Nanobody design against a DUF6471 domain-containing protein

The surface covered by this nanobody runs from the end of one helix, across a short loop, and into the next helix. It belongs to a DUF6471 domain-containing protein from Alphaproteobacteria. All structures and outcomes here are computed predictions about the interface, and none is measured.

Target sequence: MAAQRGIANGISNEYDGVRNDDEGAVKSDDKWVNMAKGILRAEMTRRGITYEQLAAKLAEMGVADTAVNIRNKVARGGFSAAFMLQCLVAVGCQTVRLDDR

Starting binder: QVQLQESGGGLVQAGGSLRLSCAASGHTSSIVAMGWFRQAPGKEREFVGAIVWSSGYTSYADSVKDRFTISRDNAKNTVYLEMNNLKPEDTAVYYCAAIAGSGGLLSDESVYNYWGQGTQVTVSS

Folding the sequences together gives this model.
């Protein structure tokens, strides 16, 4: 009973067994993905900027996107560094501290 | 899934004006922006200007921003490029292009996923 459980379930369940995919990439993304989207959301919240307003500000910088697409990109967190910089500039953020404050 | 058709190209004297049209059809609800690019013989295709679909915001290359105007007719899903005070160096094939689905930098050719076939503009001296 015990031996078969340990081996037969090695694929799965017990652990976070959660992933059938490669493990390393997922774990790295979780920490850095959360930090990146947290920074964007915090700057928007501090300034009271909605996704509709962010889309309009991006357009004034020559960047086309929709509020829906922006919200989805931010929620997923897998956006490009260029997208993050565009958004930060658009909301008026001139500096970002990466250390824990 | 979006089709683009340019029209309005032709021969014009220097100092003259010309208006290009680009009619979009198909899955037009996905359009985020529409733009104009041009390619002169022997040169790389370059950004001319673009309009953001939802806001109407327009952006132009520095070389044309005081002479060219982009507008949109919402009822016809059509974008116009009004070109004034034309110069011989404006001679090129003009392409209409659209960003659909995902967005991006208006001047970045690589973010435009739909293209028209182009229309020739020739400015004689």
């Amino acid at each position: 009973m015990a031996a078969q459980r340990g081996i037969a379930n090695g694929i799965s369940n017990e652990y976070d067994g959660v992933r059938n995919d490669d493990e390393g990439a997922v774990k790295s993304d979780d920490k850095w993905v959360n930090m990146a989207k947290g920074i964007l959301r915090a700057e928007m919240t501090r300034r009271g900027i909605t996704y509709e307003q962010l889309a309009a500000k991006l357009a004034e910088m020559g960047v086309a996107d929709t509020a829906v697409n922006i919200r989805n990109k931010v929620a997923r967190g897998g956006f490009s560094a260029a997208f993050m910089l565009q958004c930060l500039v658009a909301v008026g953020c001139q500096t970002v501290r990466l250390d824990d404050r | 899934q979006v089709q683009l058709q340019e029209s309005g190209g032709g021969l014009v004297q220097a100092g003259g004006s010309l208006r290009l049209s680009c009619a979009a059809s198909g899955h037009t609800s996905s359009i985020v922006a529409m733009g104009w690019f041009r390619q002169a013989p022997g040169k790389e295709r370059e950004f001319v200007g673009a309009i953001v679909w939802s806001s109407g915001y327009t952006s132009y290359a520095d070389s044309v921003k005081d002479r060219f105007t982009i507008s949109r007719d919402n009822a016809k899903n059509t974008v116009y490029l009004e070109m004034n005070n034309l110069k011989p160096e404006d001679t090129a094939v003009y392409y209409c292009a659209a960003i659909a689905g995902s967005g991006g930098l208006l001047s970045d050719e690589s973010v435009y996923n739909y293209w028209g076939q182009g229309t020739q503009v020739t400015v004689s001296s």

Numbering is sequential along each chain and follows no antibody scheme. The target's first helix presents Ala59 and Glu60, the loop runs from Gly62 to Thr66, and the next helix carries Asn69 and Lys73. Each mutant is made from the best design so far, called the incumbent, and compared with it.

Mutant 1. G101Y puts an aromatic ring on a CDR3 glycine whose backbone hydrogen-bonds to target Asn69. The mutant is predicted to bind about as tightly as the starting design, which remains the incumbent. Tyr101 only grazes Asn69, and the hydrogen bond is gone, so that bond appears dispensable.

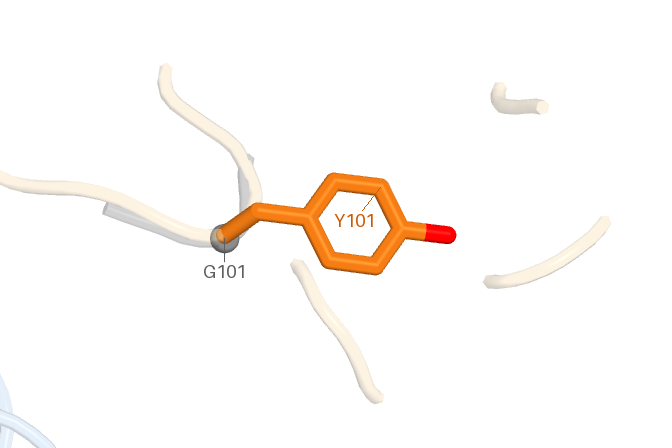
G101Y has no target residue near enough to draw; close-ups show the old side chain in gray, the new in orange and target residues in blue. The close-ups each come from a single predicted structure, whose polar contacts are dashed; only those that persist from model to model count as bonds in the text.

Mutant 2. S102D adds a negative charge to CDR3 where serine brushes target Asn69 and Lys73. In this model, the swap leaves the binder no better or worse, and it is not kept. Asp102 touches the same residues just as lightly. A nearby lysine does not guarantee a salt bridge.

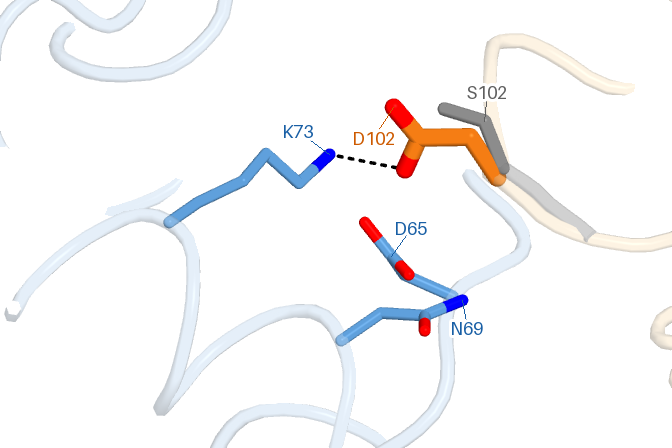
S102D is shown with target Asp65, Asn69 and Lys73.

Mutant 3. S102I gives that same lightly engaged serine a branched hydrophobic replacement. Its computed binding is judged roughly equivalent, so the incumbent stays. Ile102 skims only Asn69, while binder Val52 loses target Ala64 and binder Gly101 loses its bond to Asn69. Position 102 probably lies at the tolerant rim of the interface.

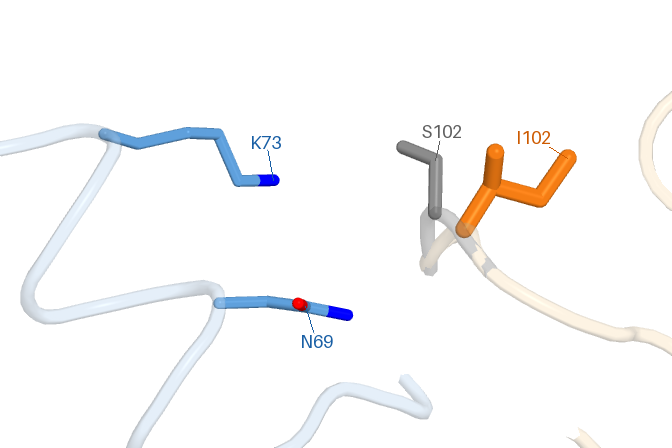
S102I is shown with target Asn69 and Lys73.

Mutant 4. L106E replaces a CDR3 leucine that rests against target Gly62 and Ala64 and makes a backbone-to-backbone hydrogen bond with Gly62. The complex is predicted to be far weaker than the incumbent's. The mutant has no reliable placement on the target. Glycine and alanine offer no countercharge, so burying a carboxylate here is probably costly.

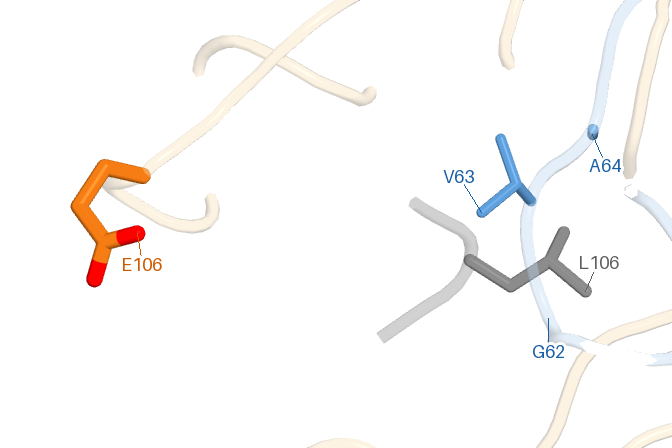
L106E, overlaid on the earlier design's pose, is shown with target Gly62, Val63 and Ala64.

Mutant 5. V32F enlarges a CDR1 valine that lies against target Ala64, Asp65 and Thr66. In the model, the swap leaves the binder much worse at binding. No dependable complex emerges. Valine may already fill the space beside the loop, leaving no room for a ring.

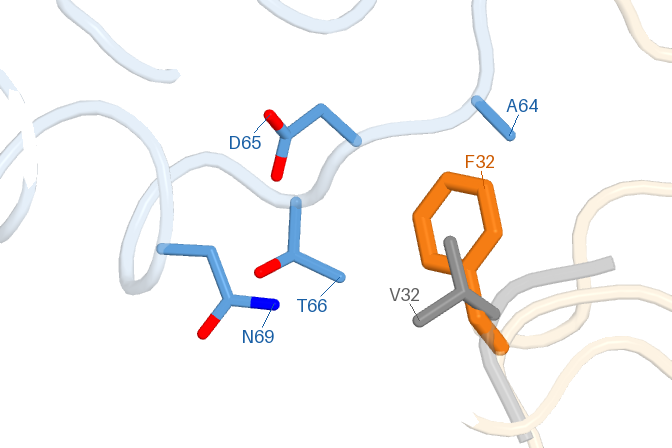
V32F is shown with target Ala64, Asp65, Thr66 and Asn69.

Mutant 6. G104A adds a methyl group to a CDR3 glycine whose backbone hydrogen-bonds to the backbone of target Ala64. Its predicted binding is judged far worse. The binder's position becomes uncertain. Such a large effect from one methyl suggests either a very close approach or a backbone conformation that suits only glycine.

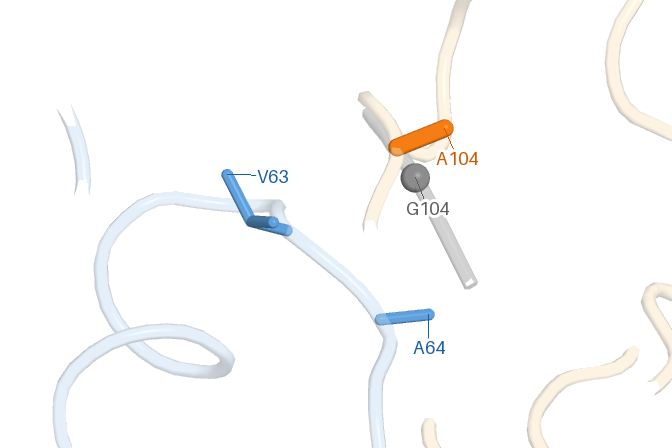
G104A is shown with target Val63 and Ala64.

Mutant 7. L106S puts a small polar residue in place of the leucine covering target Gly62 and Ala64. The mutant is expected to bind far less tightly than the incumbent. It finds no convincing pose. Serine is neutral, so unwanted charge cannot be the whole story at 106, and lost nonpolar surface is a likely factor.

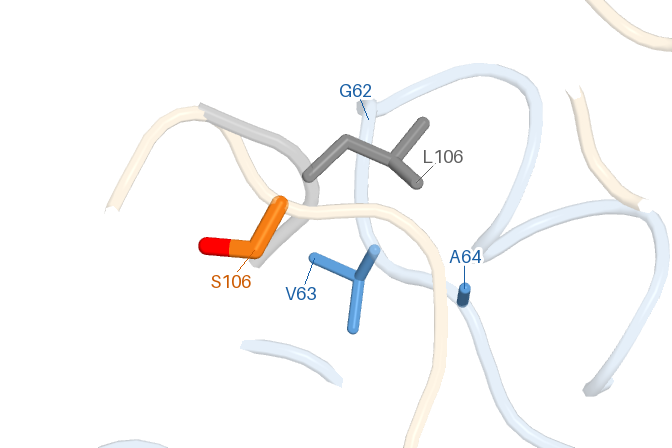
L106S, overlaid on the earlier design's pose, is shown with target Gly62, Val63 and Ala64.

Mutant 8. L106G removes that leucine's side chain, and its cover over target Gly62 and Ala64, altogether. The modelled binder comes out much worse. Again the docking is unresolved. Glycine could in principle make the same backbone bond, so the side chain probably helps hold this segment in place.

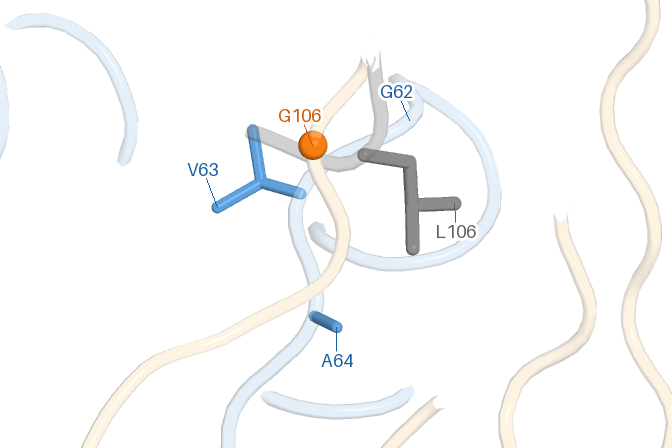
L106G, overlaid on the earlier design's pose, is shown with target Gly62, Val63 and Ala64.

Mutant 9. G104W installs the largest side chain at the glycine bonded to target Ala64. Against the incumbent, its computed binding is far worse. No trustworthy arrangement is found. As with alanine, the likely trouble is having a side chain here at all.

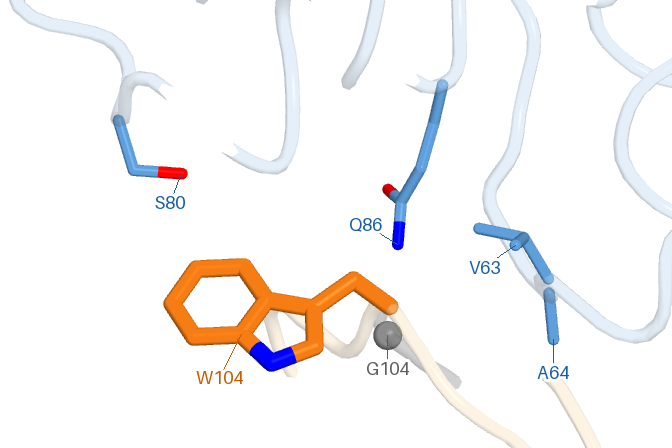
G104W, overlaid on the earlier design's pose, is shown with target Val63, Ala64, Ser80 and Gln86.

Mutant 10. Y57I replaces a CDR2 tyrosine that leans on target Ala59 and Glu60 and hydrogen-bonds to the Glu60 backbone. The mutant is predicted to bind more tightly and becomes the incumbent. Ile57 gives up the hydrogen bond but keeps both neighbours and also reaches Ala56. A compact aliphatic group seems to fit this alanine-rich helix face better than the ring does.

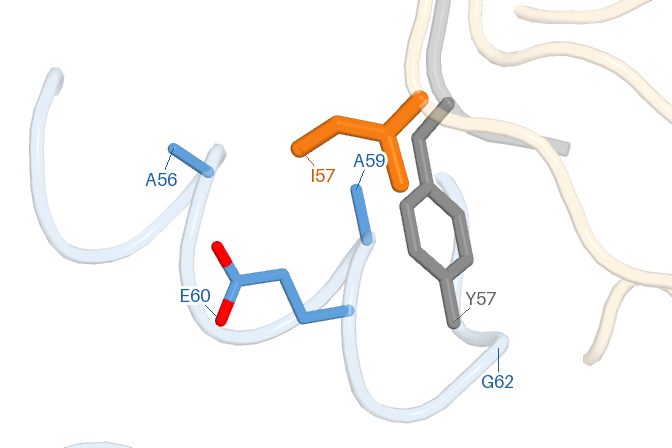
Y57I is shown with target Ala56, Ala59, Glu60 and Gly62.

Mutant 11. L106M exchanges the leucine over target Gly62 and Ala64 for an unbranched nonpolar residue. In this model, the swap improves binding, and it is carried forward with Y57I. Met106 has the same partners and the same backbone bond, so the contacts do not explain the gain. Its flexibility may allow a snugger fit.

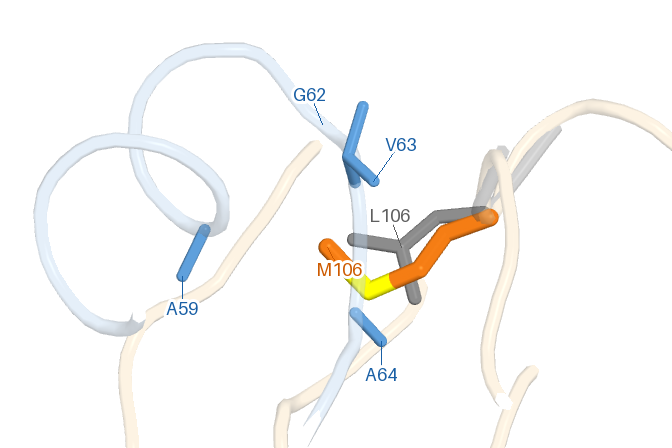
L106M is shown with target Ala59, Gly62, Val63 and Ala64.

Mutant 12. G103Y+M106G enlarges a CDR3 glycine that grazes target Ala64, Asp65 and Asn69, and removes the methionine side chain from Gly62 and Ala64. Predicted binding is judged far worse, and neither swap is kept. The complex has no well-defined geometry. Glycine at 106 was already damaging alone, so we learn little about Tyr103.

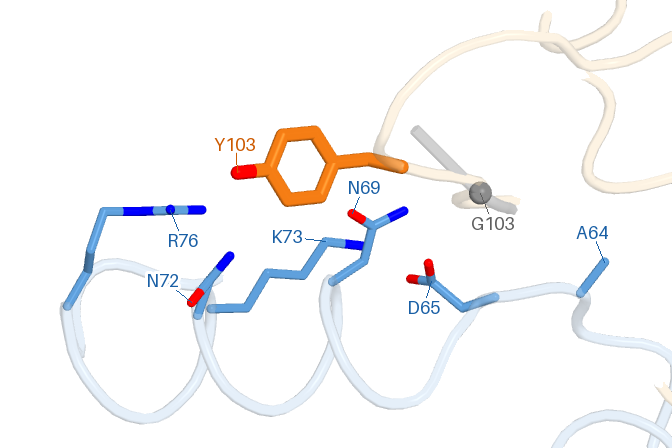
The G103Y swap, overlaid on the earlier design's pose, is shown with nearby target residues including Ala64, Asp65 and Asn69.

Mutant 13. S59L makes a CDR2 serine, in faint contact with target Gly62, larger and hydrophobic. The mutant is expected to bind about as tightly as the incumbent, which stays. Leu59 reaches Gly62 just as faintly. Added hydrophobicity presumably helps little unless it is buried.

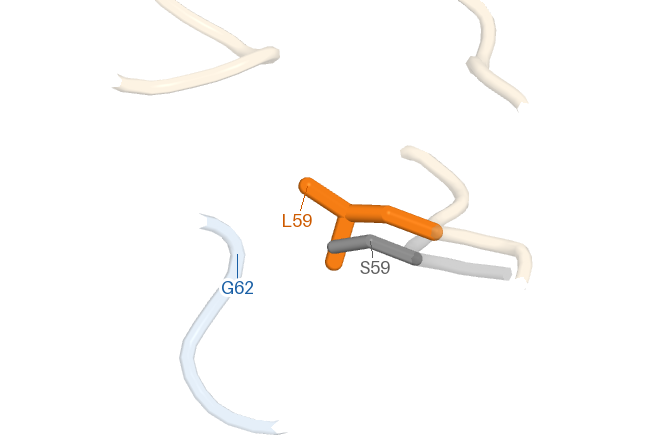
S59L is shown with target Gly62.

Mutant 14. M106N sets a shorter, polar amide where methionine covers target Gly62 and Ala64. In the model, the swap leaves the binder worse. Asn106 keeps its contact and backbone bond with Gly62 but loses Ala64. Binder Gly103 gains a backbone hydrogen bond to target Asp65, which apparently cannot make up for the lost nonpolar contact.

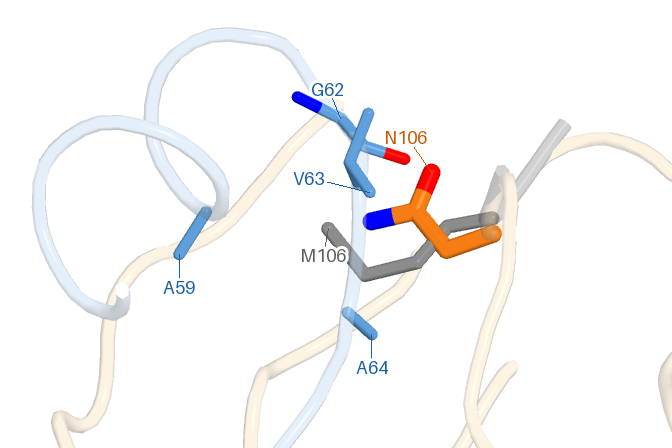
M106N is shown with target Ala59, Gly62, Val63 and Ala64.

Mutant 15. S55N+V111T changes a CDR2 serine and a CDR3 valine, neither in steady contact with the target. Computed binding is judged better, and the pair joins the incumbent. Asn55 lightly touches target Ala55, Ala56 and Ala59, while Thr111 still has no lasting contact. Binder Met106 now also rests on Ala59. A subtle reseating against the helix may be responsible, but neither swap is tested alone, so neither can take the credit.

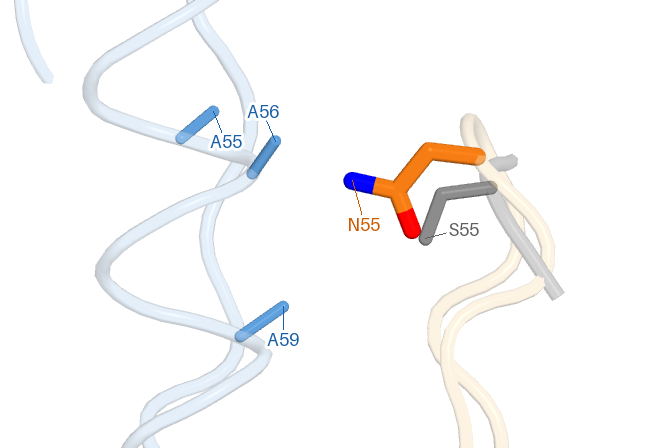
The S55N swap is shown with target Ala55, Ala56 and Ala59.

Mutant 16. I99W enlarges a CDR3 isoleucine that just reaches target Ala64. The mutant is predicted to bind far less tightly than the incumbent. Trp99 still only skims Ala64. Binder Ser102 gains hydrogen bonds to target Asp65 and Lys73, and binder Gly103 gains a backbone bond to Ala64. These additions do not explain the loss, though the bulky ring may strain CDR3.

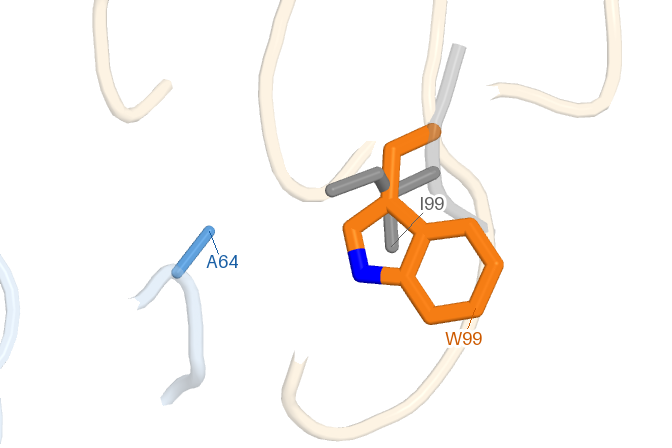
I99W is shown with target Ala64.

Mutant 17. M106Y puts an aromatic residue where methionine now spans target Ala59, Gly62 and Ala64. The modelled binder is worse for the swap, which is dropped. Tyr106 keeps those contacts and the Gly62 backbone bond, adds Val63, and hydrogen-bonds to the Ala59 backbone. More contacts need not mean a better fit, and a rigid ring may adapt less well than methionine.

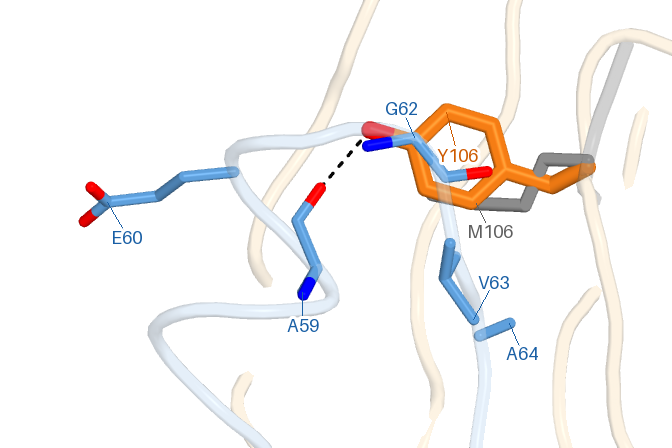
M106Y is shown with target Ala59, Glu60, Gly62, Val63 and Ala64.

Mutant 18. V32S+G104L shrinks the valine against target Ala64, Asp65 and Thr66 and adds bulk to the glycine bonded to Ala64. Its predicted binding is judged far worse than the incumbent's. The binder cannot be placed with confidence. Earlier results at 104 suggest that leucine alone could do this, so the effect of Ser32 remains unknown.

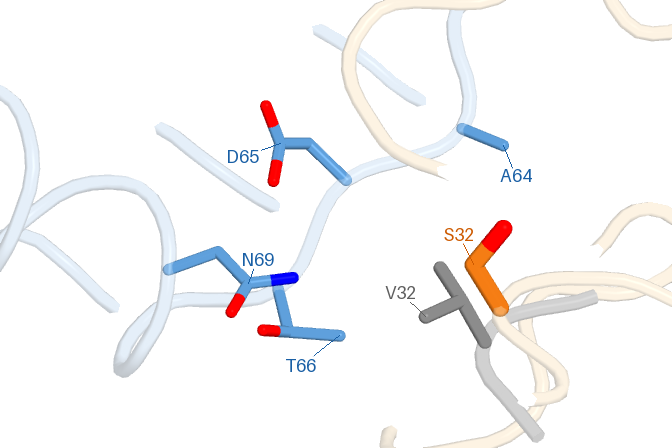
The V32S swap is shown with target Ala64, Asp65, Thr66 and Asn69.

Mutant 19. M106L restores the original residue in place of the methionine touching target Ala59, Gly62 and Ala64. The complex is predicted to be weaker, so Met106 stays. Leu106 retains Gly62, Ala64 and the backbone bond but misses Ala59. Methionine's longer reach may help, although it was already preferred in mutant 11, before that contact appeared.

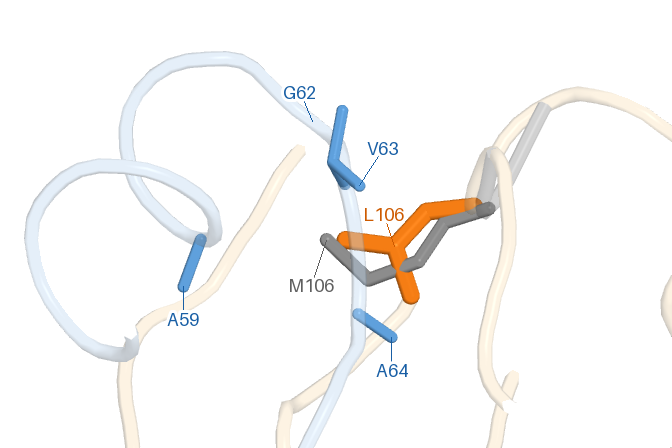
M106L is shown with target Ala59, Gly62, Val63 and Ala64.

The best design overall is mutant 15, which carries S55N+Y57I+L106M+V111T. It is predicted to bind far better than the starting design, with moderate confidence in the modelled interface.

Final binder: QVQLQESGGGLVQAGGSLRLSCAASGHTSSIVAMGWFRQAPGKEREFVGAIVWSNGITSYADSVKDRFTISRDNAKNTVYLEMNNLKPEDTAVYYCAAIAGSGGLMSDESTYNYWGQGTQVTVSS

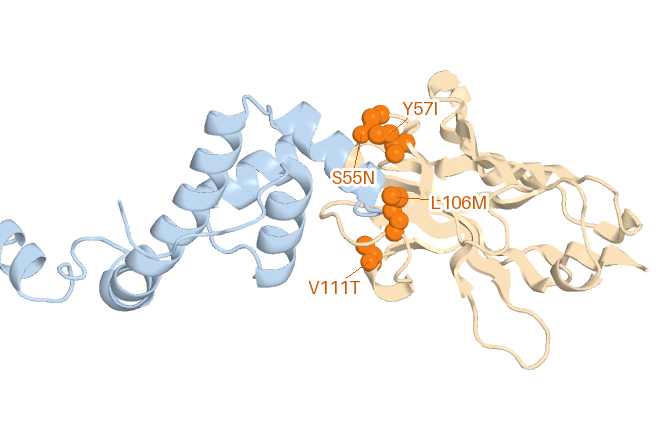
The whole final complex shows the target in pale blue, the binder in pale orange and the side chains that differ from the start as orange spheres.

For this target, the predictions favor backbone pairing with the loop, surrounded by modestly sized nonpolar side chains. Binder Gly104 and Met106 hydrogen-bond to the backbones of target Ala64 and Gly62, respectively. Position 104 does best as glycine. Position 106 prefers a flexible hydrophobe: leucine, tyrosine and asparagine trail methionine, while glutamate, serine and glycine leave no reliable complex. Binder Val32 suits the stretch from Ala64 to Thr66, binder Val52 bridges Ala59 and Ala64, and an aliphatic residue at 57 suits the helix at Ala56, Ala59 and Glu60. Asn55 and Thr111 are supported only as a pair, and the swaps tried at binder positions 59, 101 and 102 make little difference. The predictions argue against large rings at 32 and 99, any side chain at 104, and giving up close nonpolar fit for extra hydrogen bonds.